Minibinder variants against the VLRF1 domain of mouse ANKZF1

The target is the VLRF1 domain of the mouse tRNA endonuclease ANKZF1. The site spans a helix, neighbouring strands and loops rich in basic residues.

Target sequence: GPRYYVVLMAAAGHFAGAIFQGREVVAHKTFHRYTVRAKRGTAQGLQDAHGRASRSAGANLRRYNEAMLYKDVRNLLAGPIWSKALGEAETVLFRAPRSGRSLFFGGQGAPLQRDDPRLWDIPLTTRRPTFGELQRVLHKLTTL

Starting binder, 88 residues: MTKEEILEIFLQNLLVYHKAMGDDKTEADLMPQVEIVKDASLKEIIEIAIEPINFHKAVVEDAENADLYQKYFSLKKEILEKELAKLQ

Backbone model:
């Protein structure tokens, strides 16, 4: 049968993934944890590159949501449907900012390996991770 | 409004936000976020409660009810911004 394409996208607080076989969507999932910027007057220029102002309620909430997104994504990708698809995929299309790469690489049970020859950075500008955006990306890359 | 009333609005905003995203989170799933912020100042809690409103349109998955979500969030934003203005 047709080979699998897996498309994975992450951005601040958002994940979208889909498994395609030919033109058919085999599975898709999104996780949305909104980002919180409720710092009074201190969010600009007072934080250093390695340490965030970690004591505010907003900062604590953001860390909680980041941890929950990590857990959700890792659990999804380690599950039987998604781990099988990733193992069998012809191509894995991938987009994440540097801060989101830990969802996919490194640590115990990482779902992707950086040196996987099937792994491709999506070579076009992407919008927010939604199921619609995953379909748009696959369409553009497989019909031209 | 009291802190408790604003925290209730925050929880409601979270529920509606996740529903708009096609995600069936329960109050139990979302209560940890309320617990994290419950001891913050009233001003900070109001600012936090507004955030789901600011982000819902960018990622709406439940298009059939988009107008309902927009009406809900417009009302809550008006309420919260009025309360925030009282504190400045």
């Amino acid at each position: 049968g047709p080979r699998y394409y897996v498309v994975l996208m992450a951005a601040a607080g958002h994940f979208a993934g889909a498994i395609f076989q030919g033109r058919e969507v085999v599975a898709h999932k999104t996780f949305h944890r909104y980002t919180v910027r409720a710092k009074r007057g201190t969010a600009q220029g007072l934080q250093d590159a390695h340490g965030r102002a970690s004591r505010s309620a907003g900062a604590n909430l953001r860390r909680y949501n980041e941890a929950m997104l990590y857990k959700d994504v890792r659990n999804l990708l380690a599950g039987p449907i998604w781990s099988k698809a990733l193992g069998e995929a012809e191509t894995v299309l991938f987009r994440a900012p540097r801060s989101g790469r830990s969802l996919f690489f490194g640590g115990q049970g990482a779902p992707l390996q950086r040196d996987d020859p099937r792994l491709w950075d999506i070579p076009l500008t992407t919008r927010r991770p939604t199921f619609g955006e995953l379909q748009r990306v696959l369409h553009k890359l497989t019909t031209l | 409004m009291t802190k408790e009333e604003i925290l209730e609005i925050f929880l409601q905003n979270l529920l509606v936000y996740h529903k708009a995203m096609g995600d069936d989170k329960t109050e139990a799933d979302l209560m940890p976020q309320v617990e994290i912020v419950k001891d913050a100042s009233l001003k900070e809690i109001i600012e936090i409660a507004i955030e789901p409103i600011n982000f819902h349109k960018a990622v709406v998955e439940d298009a059939e009810n988009a107008d309902l979500y927009q009406k809900y969030f417009s009302l809550k934003k008006e309420i919260l911004e009025k309360e925030l203005a009282k504190l400045q």

Nothing here is measured in a lab: the structures are predicted, and every outcome is judged by computation. Each round mutates the running best, which is initially the starting binder.

1. Binder E51 grazes target Y34 and R37, while binder V59 rests against target H14 and H32. What does E51D/V59T, in helix 3, do? Computed binding is about unchanged, so the start remains the running best. D51 meets target Y34 and V36, hydrogen-bonds to the R37 backbone and forms a salt bridge with K39, while T59 loses target H14. Gains and losses may cancel.

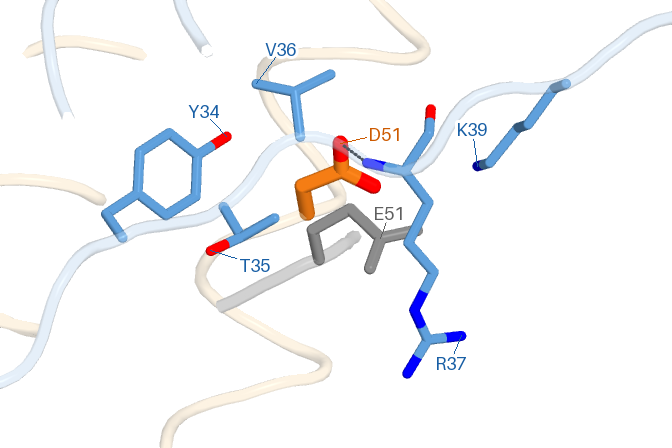
E51D beside target Y34, V36, R37 and K39, with the old side chain gray, the new one orange and target residues blue. Only one of the repeated predictions is pictured each time, with dashes for its possible hydrogen bonds; the text counts only contacts that most of the models share.

2. What if V59N alone replaces that valine against target H14 and H32? The variant is predicted to bind more tightly and becomes the running best. N59 keeps only target H32, but the binder shifts: its F10 reaches target L61, and its E51 bonds with target Y34 and R37. The benefit may come from this repositioning.

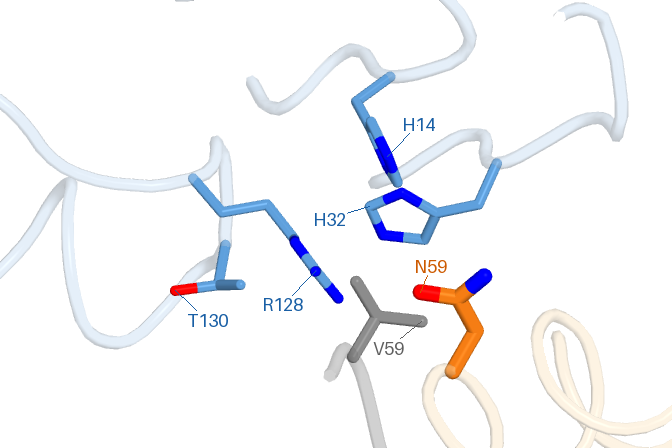
V59N with target H14, H32, R128 and T130.

3. Binder Y17, in helix 1, hydrogen-bonds to the backbone of target H32, and binder loop residue D23 pairs with target K29. How does Y17Q/D23V fare? The calculation disfavors it, and it is dropped. Q17 hydrogen-bonds to target H32, and V23 lies against target F31. Losing the salt bridge is a plausible cost, though the two mutations are not separated.

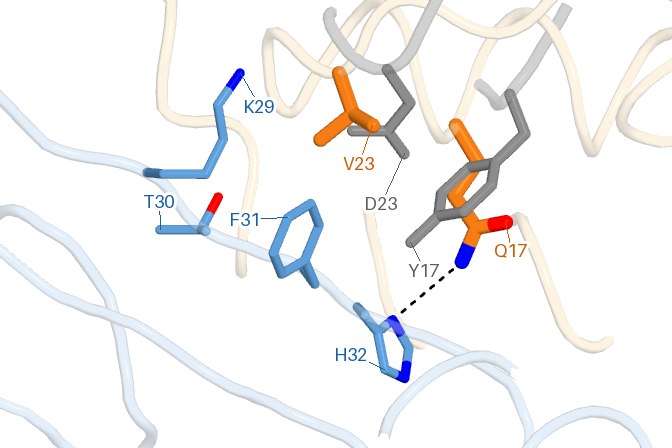
Y17Q/D23V with target K29, T30, F31 and H32.

4. In helix 3, binder P52 touches target Y34, and binder F55 nestles among target H14, H32, R33 and Y34. What follows from P52Q/F55Y? It is expected to reduce affinity and is not kept. Q52 still touches target Y34, while Y55 hydrogen-bonds to target H14 and the G13 and R33 backbones. These bonds may not repay the cost of stripping water from the new polar groups.

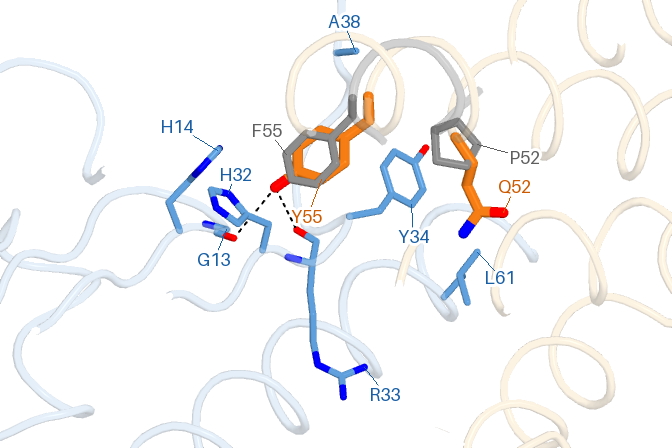
P52Q/F55Y with target G13, H14, H32, R33 and Y34.

5. Binder Y17 bonds to the target H32 backbone, while binder E51 hydrogen-bonds to target Y34 and pairs with R37 and R62. Which way does Y17F/E51D move the prediction? Computed binding goes up, and both mutations carry forward. F17 lies against target H32, which also gains a hydrogen bond from binder N59. D51 touches target Y34 and pairs with R40. A better fit around target H32 may contribute, but neither mutation is tested alone.

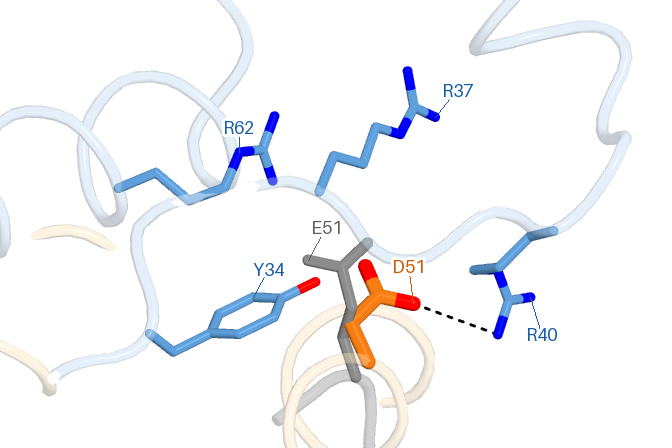
E51D with target Y34, R37, R40 and R62.

6. Binder loop residue G22 only brushes target K29, and binder N59 now hydrogen-bonds to target H32 and R128. What is the effect of G22D/N59T? Predicted affinity hardly moves, and the running best stands. D22 remains at the fringe of target K29. T59 trades the hydrogen bonds for packing against target H14 and H32, which may compensate here.

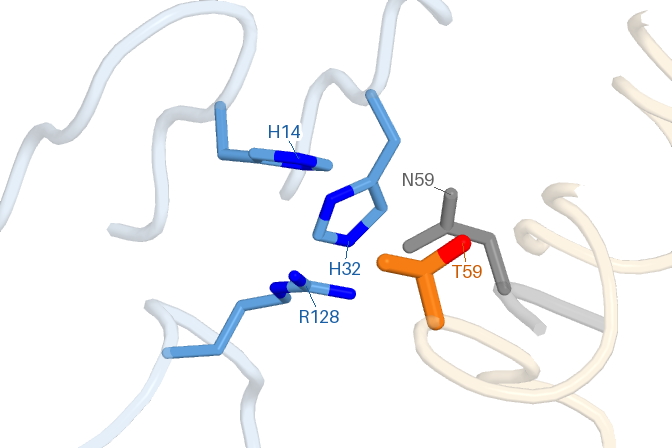
N59T with target H14, H32 and R128.

7. In helix 3, binder E44 hydrogen-bonds to the backbone of target A57, and binder I48 covers target A57 and G58. What happens with E44F/I48N? The variant is predicted to bind far more weakly and is discarded. The binder shifts, with F44 against target R37, S54, A57 and G58, and N48 beside target Y34, V36 and R37. This end of the target helix probably prefers a hydrogen-bond acceptor for its backbone and a nonpolar cover for its small residues, placed as before.

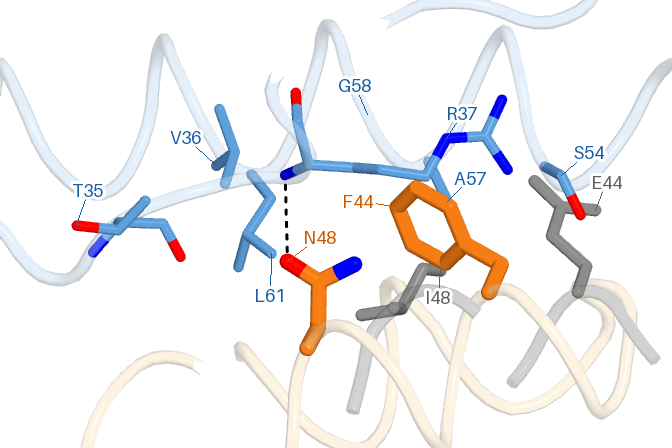
E44F/I48N with target V36, R37, S54, A57 and G58.

8. Binder I36, in helix 2, sits against target N60, L61 and Y64, while binder E47, in helix 3, skims target R40. Does shortening both through I36V/E47D matter? Computed binding goes down, so neither is retained. V36 keeps the same partners and D47 pairs with target K39, but the binder moves and loses its salt bridges to target K29 and D72. Valine may fill the space less snugly, though D47 could also drive the shift.

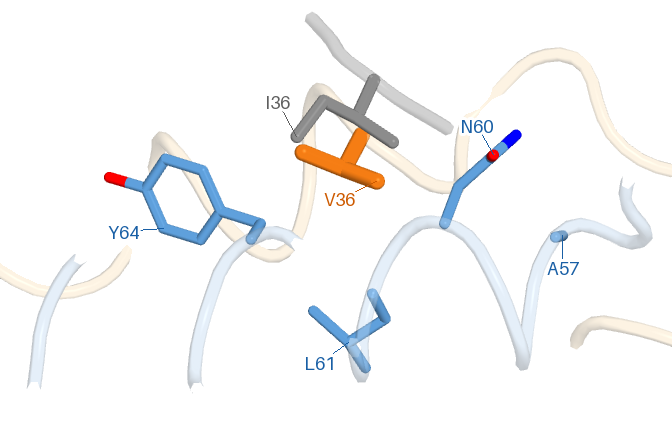
I36V with target A57, N60, L61 and Y64.

9. With binder I48 on target A57 and G58, and binder N59 bonded to target H32 and R128, how does I48T/N59S compare? It is disfavored by the calculation and set aside. In a shifted pose, T48 turns to target Y34, and S59 touches target R128 without either hydrogen bond. As in round 7, a polar residue at binder position 48 leaves the target helix, which may be part of the cost.

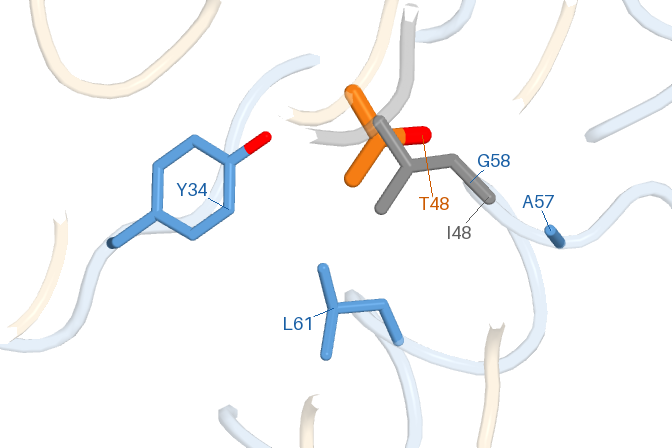
I48T with target Y34, A57, G58 and L61.

10. Binder E44 bonds to the target A57 backbone, and binder P52 rests on target Y34. What does E44Y/P52K bring? It is expected to reduce affinity sharply, leaving the running best in place. The binder can no longer be placed reliably, so there are no contacts to explain the loss. Both positions may have little room for larger side chains.

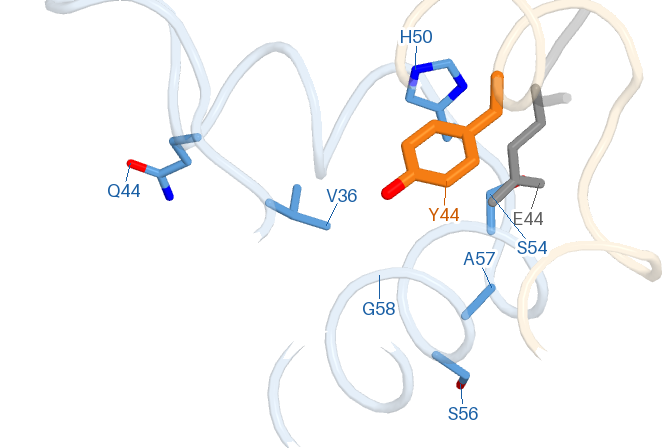
E44Y with target S54, S56, A57 and G58.

11. What does N59T do by itself, replacing the binder asparagine bonded to target H32 and R128? The variant is predicted to bind more weakly, so N59 stays. T59 touches target H14 and R128, with a backbone hydrogen bond to the latter. The pose shifts, parting binder F17 from target H32 and binder D23 from target K29. Asparagine's amide may help hold the binder in register; why threonine is tolerated alongside G22D in round 6 is unclear.

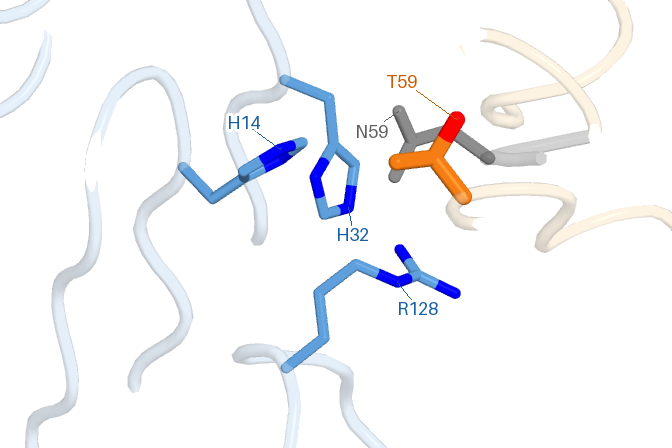
N59T beside target H14, H32 and R128.

12. Binder V37, in helix 2, contacts target A57 and L61, whereas binder K57, in helix 3, has no lasting partner on the target. What comes of V37I/K57M? Computed binding goes up slightly, making this the running best. I37 keeps the same neighbours, and M57 likewise makes no stable contact. Isoleucine's extra carbon may improve the fit, but the contacts do not explain the gain.

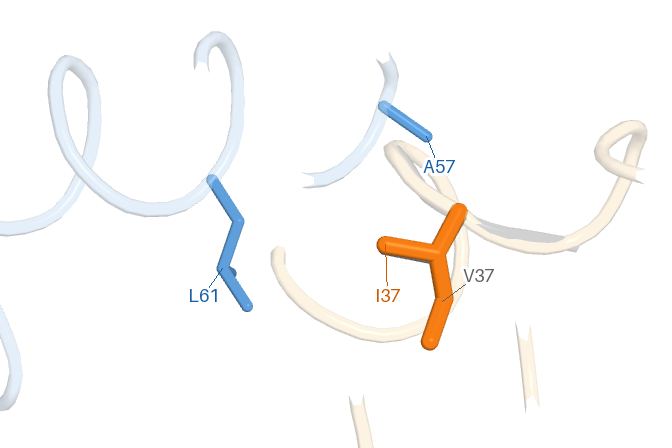
V37I with target A57 and L61.

13. Binder Q33 and I36 both lie against target L61 and Y64; the first also hydrogen-bonds to target N65, and the second touches target N60. How does helix 2 respond to Q33W/I36F? The calculation strongly disfavors the pair, and it is dropped. No dependable pose emerges. Two large rings probably crowd the closely fitted helices.

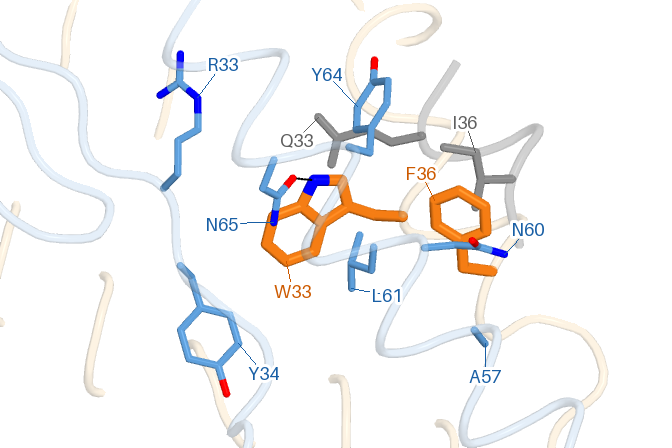
Q33W/I36F with target N60, L61, Y64 and N65.

14. Binder F10, in helix 1, touches target L61. Binder D51 now contacts target Y34, R37 and A38, hydrogen-bonding to Y34 and the A38 backbone. Where does F10W/D51M lead? It is expected to reduce affinity and is not adopted. W10 still meets target L61, but M51 keeps only target R37, and binder Q33 loses its bond to target N65. The missing hydrogen bonds are a likely cause, though tryptophan's bulk may contribute.

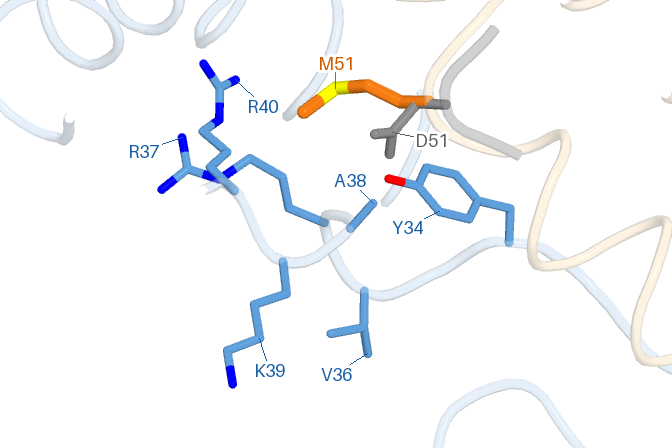
D51M with target Y34, R37, A38 and R40.

The overall best is the round 12 design, carrying Y17F/V37I/E51D/K57M/V59N. It is predicted to bind far more tightly than the start, with a confidently modelled interface.

Final sequence: MTKEEILEIFLQNLLVFHKAMGDDKTEADLMPQVEIIKDASLKEIIEIAIDPINFHMANVEDAENADLYQKYFSLKKEILEKELAKLQ

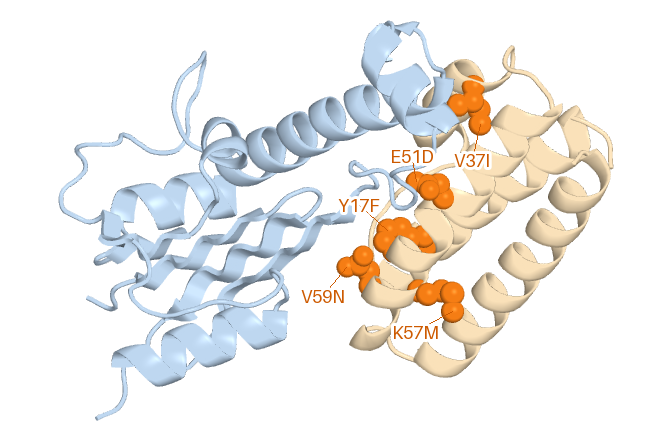
The final complex, with the target pale blue, the binder pale orange and side chains that differ from the start as orange spheres.

Along the target helix, from A57 to Y64, the predictions favor close nonpolar packing by binder F10, P32, I36, I37 and I48, with binder Q33 hydrogen-bonding to target N65. Around target H14, H32 and Y34, they favor the nonpolar rings of binder F17, P52 and F55. Binder position 59 does best as asparagine, bonded to target H32 and R128, a preference backed by single mutations. Acidic binder residues suit the edges: D51 at the target Y34 to A38 loop, D23 opposite target K29 and D62 opposite target R128.

What to avoid is less certain, because it rests mostly on paired mutations. On the binder, the predictions argue against aromatics at 33, 36 and 44, polar replacements at 48, 52 and 55, and nonpolar replacements for the acids at 23 and 51.